# Shaping a minibinder for a zinc-ribbon OB-fold protein

The target is a Zn-ribbon domain-containing OB-fold protein from Euryarchaeota, possibly one domain of it. The site is mostly loop, and an 87-residue minibinder meets it with two helices. All structures and binding effects here are computed, not measured.

Target sequence: MITYNEFMKNLESGDFLVLKCKKCGTLNLPPKALCQECFDSELECIKIKNKGKILSYTTIHVPSTKFKDRAPYTSAIVELEGGIKITGIVLTDPEVGKKVRIETENGAIVFR

Starting binder: DDYMLESLLELLISLLYRAKAAKSKASKARVASMHRKLAKALKEYLPGIDTSITSPEEFAIDVAKNIPNPDIRAKFISSFNDFLANN

Here is the predicted structure of the unmutated complex.
């Protein structure tokens, strides 16, 4: 079984690890004890490509009040193979359908 | 592990929607099997829960009472209330 910390450490090294259900084949984002589709407990760790496409994004422009140093930043949902979806910060110019690499930066998930 | 507990709680919310949608004897039997598997897994993280409860909605109430982390509990209750409002 893969803990959240192990998942992040492996992603930091370029390895996007997921849990494939041996019963139904559904890919599950770690950590998981049971398959999200069929609730079976027999999950197999596999590596998938750490590339995906932007499904949606939001750019936050913080007003100039007490939060003026926080913006702008862009958050996105990215889809990888097997329908895996992950949220993180976009470090490139955002566009729906744009292909990005999933990386880590300072303990956070980023898209380049 | 709070991340593992949160993932199981998300499955409980999923189970609630599946139970409401289940109309046939076969789908109801699948939901009952999923419930038993989920209850067993949740017991490892929340030893005070009553795994003999067979109603997913009654079970969710019991689970909520047993979540020790108040932020995780509040998030779960919010999701459960969303389910109740939509069904």
């Amino acid at each position: 079984m893969i803990t959240y910390n192990e998942f992040m450490k492996n992603l930091e090294s370029g390895d996007f690890l997921v849990l494939k259900c041996k019963k139904c084949g559904t890919l599950n984002l770690p950590p998981k004890a049971l398959c999200q589709e069929c609730f079976d407990s027999e999950l197999e760790c596999i590596k998938i490509k750490n590339k995906g496409k932007i499904l949606s994004y939001t750019t936050i422009h913080v007003p100039s009040t007490k939060f003026k140093d926080r913006a702008p930043y862009t958050s996105a949902i990215v889809e990888l193979e097997g329908g895996i979806k992950i949220t993180g910060i976009v470090l490139t110019d955002p566009e729906v359908g744009k292909k990005v690499r999933i990386e880590t930066e300072n303990g956070a998930i980023v898209f380049r | 592990d709070d991340y593992m507990l949160e993932s199981l709680l998300e499955l409980l919310i999923s189970l609630l929607y599946r139970a409401k949608a289940a109309k046939s004897k076969a789908s109801k039997a699948r939901v009952a099997s999923m419930h038993r598997k989920l209850a067993k897994a949740l017991k490892e993280y929340l030893p005070g829960i009553d795994t003999s409860i067979t109603s997913p909605e009654e079970f969710a109430i019991d689970v909520a009472k047993n979540i020790p982390n108040p932020d995780i509990r509040a998030k779960f209750i919010s999701s459960f209330n969303d389910f109740l409002a939509n069904n």

The site includes the target's N-terminus, Pro31 to Leu34, and Gln36 to Asp40. Each trial mutates the binder and is compared with the parent sequence, the best design so far.

## The contact faces of helices 1 and 2

Q: Does Met4→Tyr/Leu15→Val sacrifice binding strength?

A: Yes, predicted strength falls. In helix 1, Met4 lies against target Met1, Pro31, Lys32 and Ala33, and Leu15 against target Phe39. The variant has no reliable pose, but a rigid ring and a shorter branch may fit these spots poorly.

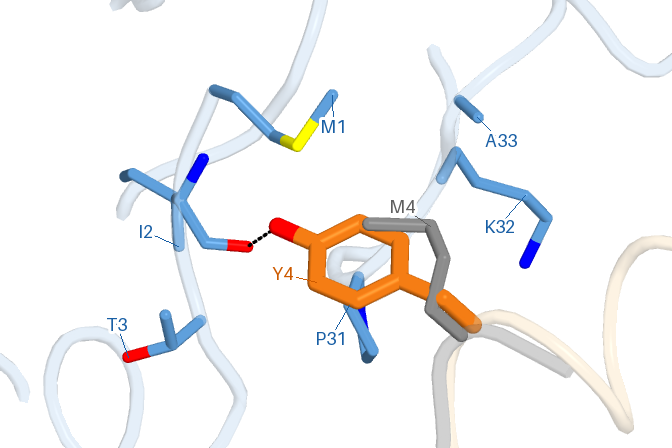
Met4→Tyr near target Met1 and Pro31, with the old side chain gray, the new one orange and target residues blue. The close-ups each come from a single predicted structure, whose polar contacts are dashed; a bond that most other predictions lack is treated as absent in the text.

Q: Is Tyr3→Met/Met4→Phe/Met34→Ile harmful or helpful to the complex?

A: Very harmful, the model predicts. Tyr3 rests on target Tyr4 and Pro31, while Met34, in helix 2, covers target Cys38 and Phe39. The replacements are all hydrophobic, yet no dependable complex emerges, suggesting that shape matters too.

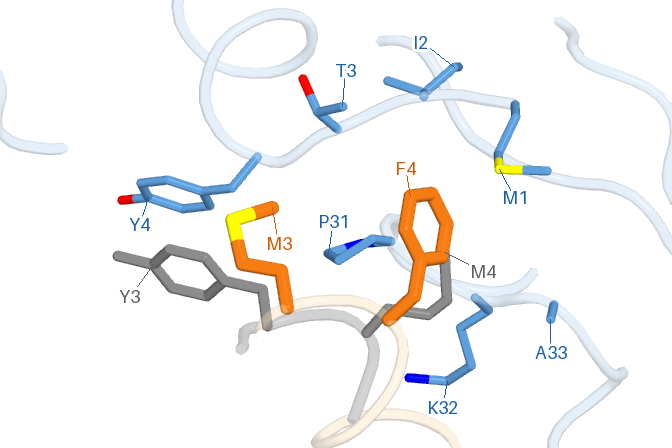
Tyr3→Met and Met4→Phe near target Tyr4 and Pro31.

Q: Would dropping Tyr3→Glu/Met34→Lys mean missing a better binder?

A: No, predicted binding declines. Both mutations put charges where uncharged side chains cover the target. Shielding a charge from water is costly, though the uncertain pose leaves that explanation tentative.

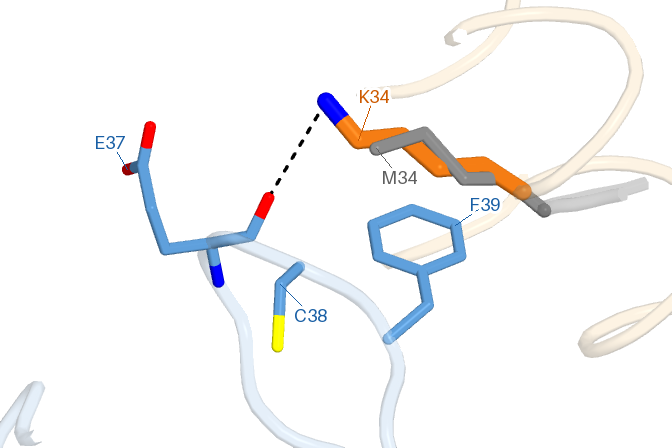
Met34→Lys near target Cys38 and Phe39.

Q: If Met4→Val/Met34→Ala/Ala41→Met is introduced, what happens to binding?

A: It is predicted to drop sharply. Two contacting methionines shrink, while Ala41, in helix 2 against target Leu34, grows. Gaps and crowding are both plausible, but placement is too uncertain to tell.

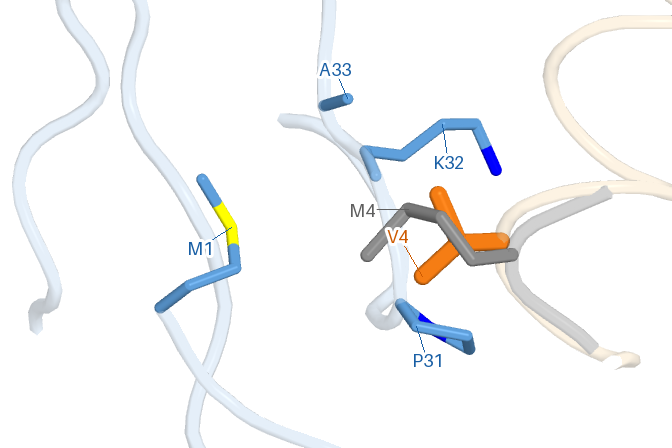
Met4→Val, laid onto the parent's pose, near target Met1 and Pro31.

Q: How does Leu15→Met/Lys37→Tyr/Leu38→Arg alter recognition of the target?

A: Modelled recognition worsens greatly, leaving no trustworthy pose. All three original residues touch target Phe39. Tyrosine removes a positive charge near target Lys23, but arginine brings one to the greasy target Leu34 and Phe39, perhaps a greater cost.

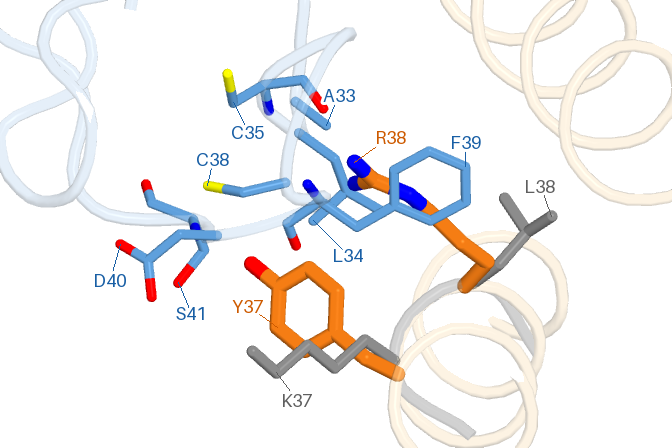
Lys37→Tyr and Leu38→Arg, laid onto the parent's pose, near target Leu34, Phe39 and Asp40.

Q: Does Tyr3→Ser/Met4→Ile/Tyr45→Trp undermine what the parent sequence does well?

A: No, predicted binding improves, and this becomes the parent sequence. Ser3 gives up tyrosine's packing on target Tyr4 for a hydrogen bond to its backbone, still touching target Pro31. Ile4 keeps target Met1, Pro31 and Lys32, exchanging Ala33 for Thr3. Position 45 has no steady contact before or after. The new bond may help, but no mutation is isolated.

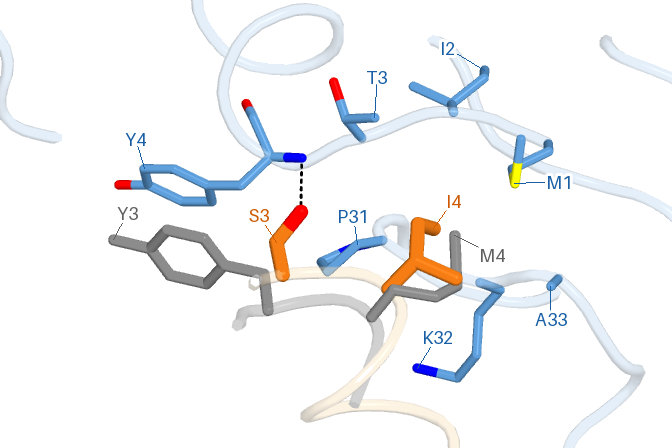
Tyr3→Ser and Met4→Ile near target Thr3, Tyr4 and Pro31.

## Around target Leu34 and Phe39, and the binder's periphery

Q: Does Leu11→Ser/Thr51→Glu/Ile77→Glu sacrifice binding strength?

A: No, predicted strength improves, and all three carry forward. In helix 1, Leu11 touches target Leu34, Gln36 and Phe39, whereas Ser11 keeps only Phe39. Binder Leu8 gains target Ala33, and binder Lys37 loses a salt bridge to target Asp40. Positions 51, in a loop, and 77, in helix 4, make no steady contact. These contacts do not readily explain the gain.

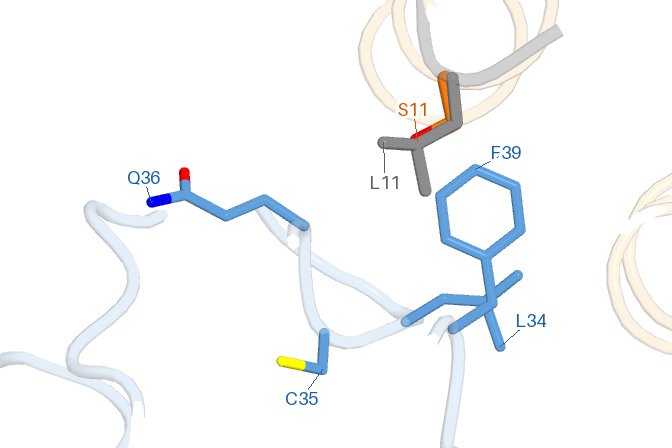
Leu11→Ser near target Leu34, Gln36 and Phe39.

Q: Is Leu15→Phe/Arg18→Gly harmful or helpful?

A: Strongly harmful in the prediction, with no credible pose. Arg18, in helix 1, hydrogen-bonds to the backbone of target Gln36 and Glu37. Glycine cannot replace those side-chain bonds and tends to weaken helices, while Phe15 may crowd target Phe39.

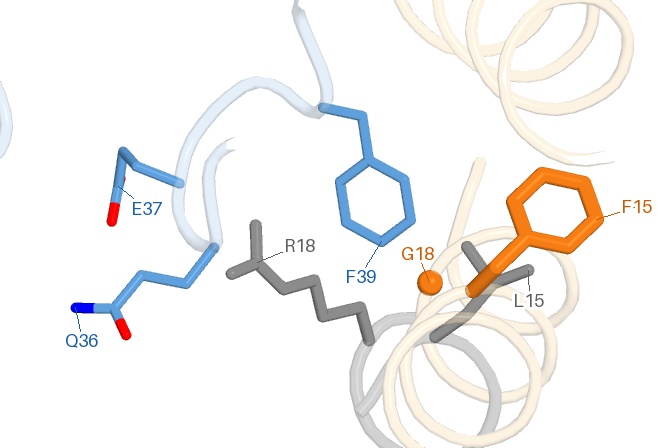
Leu15→Phe and Arg18→Gly near target Gln36, Glu37 and Phe39.

Q: Would discarding Asp1→Met/Leu15→Phe/Ala41→Asp mean missing a better binder?

A: No, expected binding is far weaker and the pose unresolved. Asp1, at the binder's tip, touches target Thr3. Asp41 would put a charge beside target Leu34, and Phe15 again adds bulk by target Phe39; either could be costly.

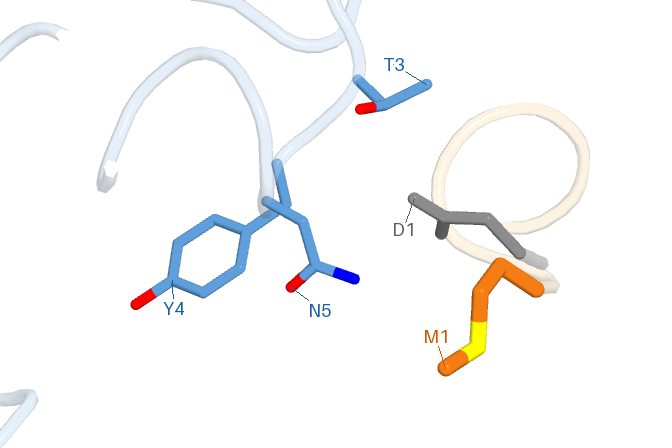
Asp1→Met, laid onto the parent's pose, near target Thr3 and Tyr4.

Q: What happens to binding with Ser14→Asp/Leu38→Thr?

A: Predicted binding increases, giving a new parent sequence. Asp14, in helix 1, reaches target Phe39, where serine has no steady contact. Thr38 keeps target Leu34 but releases Phe39, which binder Ser11 also leaves and binder Arg18 now touches. Binder Ser7 gains a hydrogen bond to target Pro31's backbone, and binder Lys37 regains its salt bridge to target Asp40. The helices may be settling into better polar pairings.

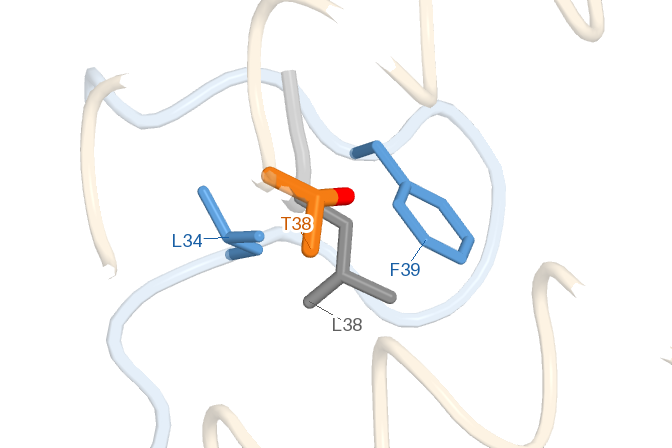
Leu38→Thr near target Leu34 and Phe39.

Q: How does Glu6→Met/Glu58→Arg/Ser78→Ala alter recognition?

A: Predicted recognition is essentially unchanged, so the parent sequence stays. These positions, in helices 1, 3 and 4, make no steady target contact before or after, probably explaining why even a charge reversal is tolerated.

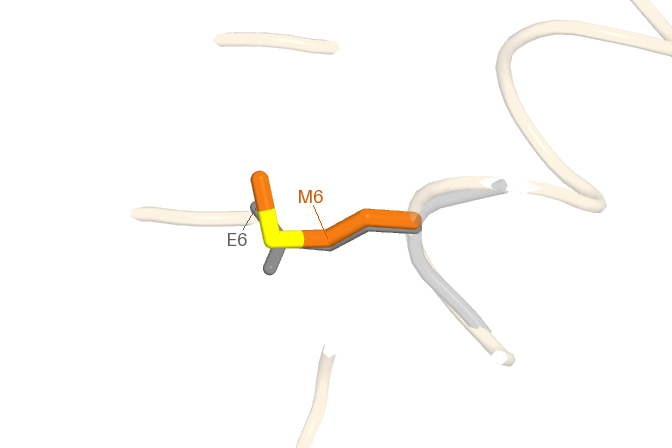
Glu6→Met, with no target residue close enough to draw.

## From target Pro31 to Asp40

Q: Does Ile4→Leu/Asp14→Asn/Leu15→Asn undermine the parent sequence?

A: Yes, severely, by prediction. Ile4 sits against target Met1, Thr3 and Pro31, while positions 14 and 15 meet target Phe39. A polar Asn15 seems a poor substitute for leucine against that ring, though no firm pose is available to check.

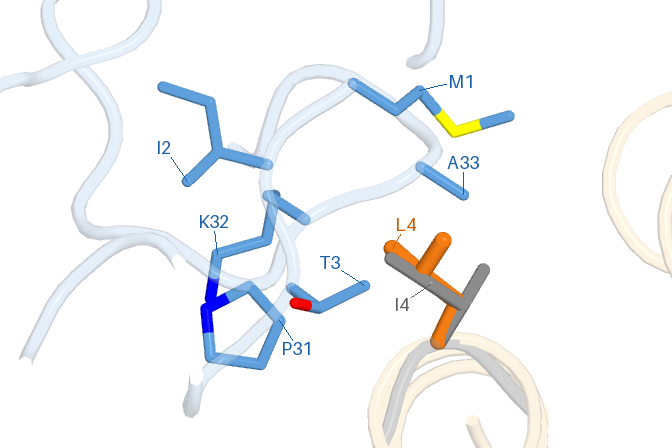
Ile4→Leu near target Met1, Thr3 and Pro31.

Q: Does Ile4→Lys/Ser7→Gln/Met34→Ile sacrifice binding strength?

A: Yes, much predicted strength is lost, along with a definite pose. Lysine brings charge to isoleucine's largely nonpolar seat, glutamine may be too long for Ser7's bond to target Pro31, and Ile34 reshapes a contact with target Phe39.

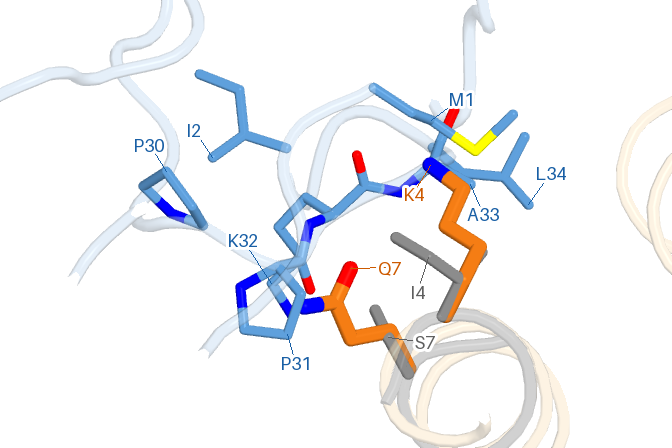
Ile4→Lys and Ser7→Gln, laid onto the parent's pose, near target Met1 and Pro31.

Q: Is Ser11→Ala/Met34→Lys/Lys37→His harmful or helpful?

A: Markedly harmful, as computed. Ala11, like serine, only grazes target Leu34 and Phe39. Lys34 keeps target Phe39 and adds Cys38. His37 touches target Phe39 and avoids the like charge of target Lys23, but loses the salt bridge to target Asp40. Binder Ser7's hydrogen bond also disappears. The polar losses may outweigh the extra packing.

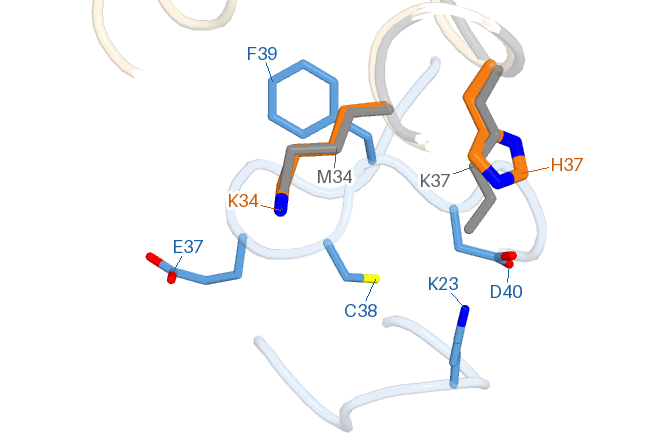
Met34→Lys and Lys37→His near target Lys23, Phe39 and Asp40.

Q: Would setting aside Ser7→Asn/Arg18→Trp/Met34→Val mean missing a better binder?

A: No, predicted binding falls steeply and the pose is uncertain. Both Ser7 and Arg18 bond to target backbone. Asparagine changes the reach, tryptophan is unlikely to reproduce arginine's bonds, and valine may fall short of target Phe39.

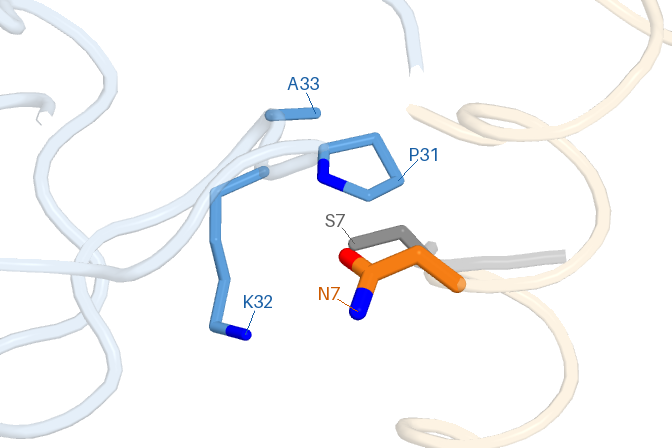
Ser7→Asn near target Pro31, Lys32 and Ala33.

Q: If Ser7→Gln/Ser11→Trp/Met34→Gly is introduced, what happens to binding?

A: The model expects a large decrease and finds no convincing pose. Enlarging both serines may hold helix 1 away from target Pro31 and Leu34, while glycine removes the side chain Met34 lays on target Phe39.

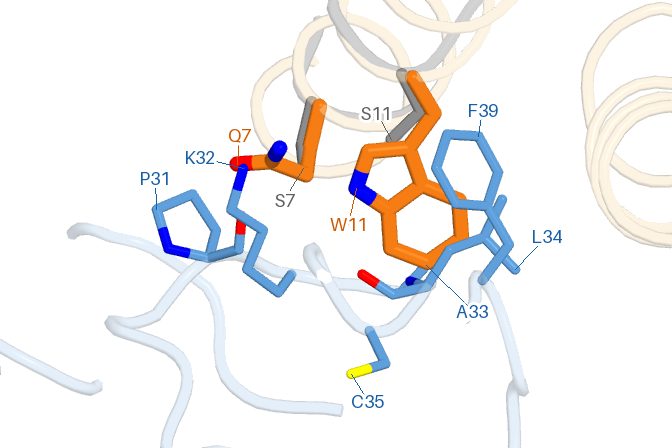
Ser7→Gln and Ser11→Trp, laid onto the parent's pose, near target Pro31, Leu34 and Phe39.

Q: How does Met34→Leu/Thr38→Leu alter recognition?

A: Predicted recognition worsens. Binder Leu34 adds target Cys38, and Leu38 regains target Phe39. Binder Ser11 also reaches that ring, while binder Arg30 and Lys37 bond to the backbone of target Glu37 and Cys38, respectively. However, binder Ser7 loses its hydrogen bond, and binder Asp14 and Arg18 leave target Phe39. Helix 2 seems to gain at helix 1's expense.

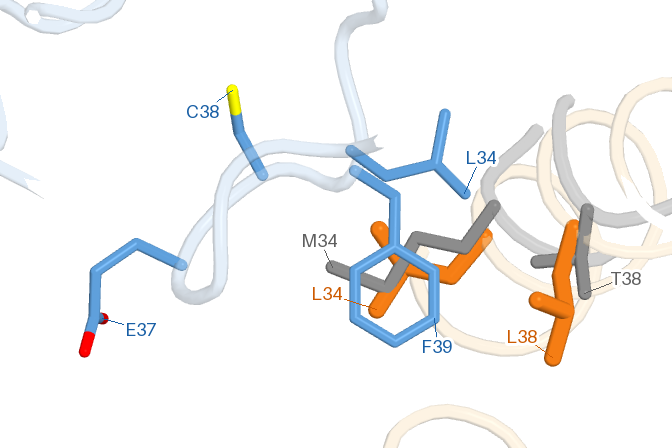
Met34→Leu and Thr38→Leu near target Leu34, Cys38 and Phe39.

Q: Does Glu6→Met/Ser55→Asp undermine the parent sequence?

A: No, it keeps pace in predicted binding, without replacing the parent. Neither position 6 nor loop position 55 steadily touches the target in either form, which fits a neutral result.

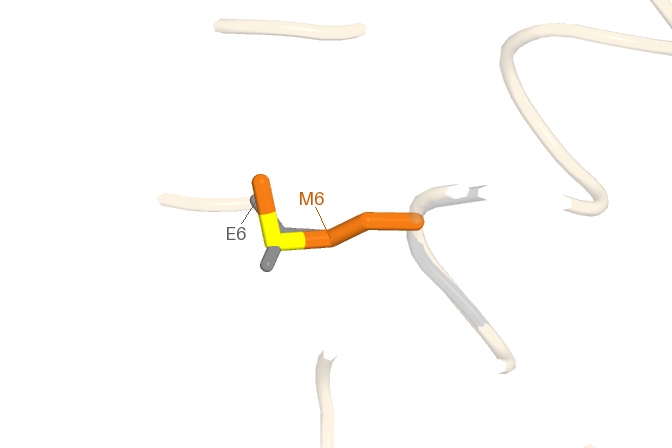
Glu6→Met, with no target residue within drawing range.

Q: Does Ser7→Val/Ser11→Gln/Ala41→Gln sacrifice binding strength?

A: Yes, the predicted loss is large. Valine lacks serine's hydroxyl for bonding to target Pro31, and two glutamines replace small residues that just brush target Leu34. Crowding is plausible, though no reliable pose confirms it.

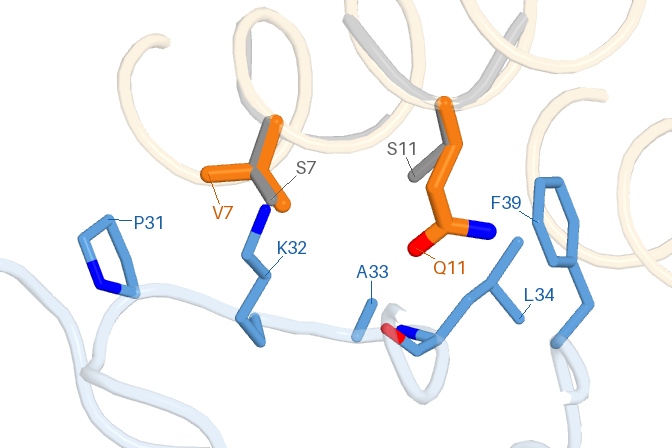
Ser7→Val and Ser11→Gln, laid onto the parent's pose, near target Pro31, Leu34 and Phe39.

## The whole interface

The best design combines Tyr3→Ser/Met4→Ile/Tyr45→Trp, Leu11→Ser/Thr51→Glu/Ile77→Glu and Ser14→Asp/Leu38→Thr. It is predicted to bind far better than the start, with a confidently modelled interface.

Final binder: DDSILESLLESLIDLLYRAKAAKSKASKARVASMHRKTAKALKEWLPGIDESITSPEEFAIDVAKNIPNPDIRAKFESSFNDFLANN

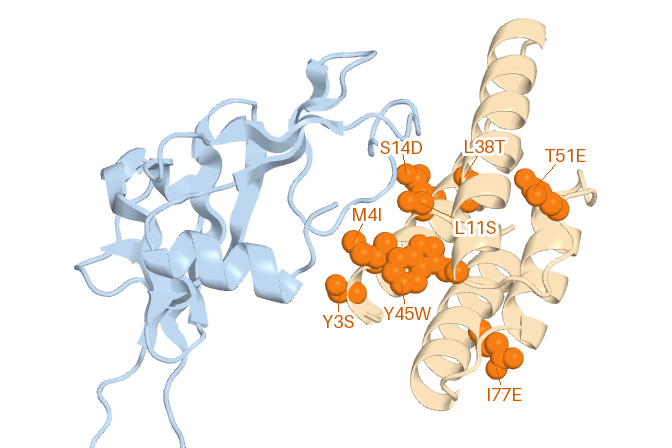
The final complex, target pale blue and binder pale orange, with side chains that differ from the start as orange spheres.

What does this target want? The predictions favor hydrogen bonds to its backbone: small hydroxyl side chains at binder positions 3 and 7 for target Tyr4 and Pro31, and a long arginine at 18 for target Gln36 and Glu37. Binder Asp1 also bonds to target Thr3, and binder Lys37 pairs with target Asp40.

They also favor closely fitted nonpolar packing: binder Ile4 against target Met1, Thr3 and Pro31, binder Leu8 against target Ala33 and Leu34, and binder Leu15 and Met34 against target Phe39, with binder Asp14 alongside. Small residues suit binder positions 11, 38 and 41, near target Leu34.

Because mutations come in groups, these preferences are inferences. The predictions argue against enlarging binder Ser7, Ser11 or Ala41, replacing binder Leu15, Arg18 or Met34, placing charges at binder positions 4 or 38, and adding packing at the cost of the backbone bond to target Pro31.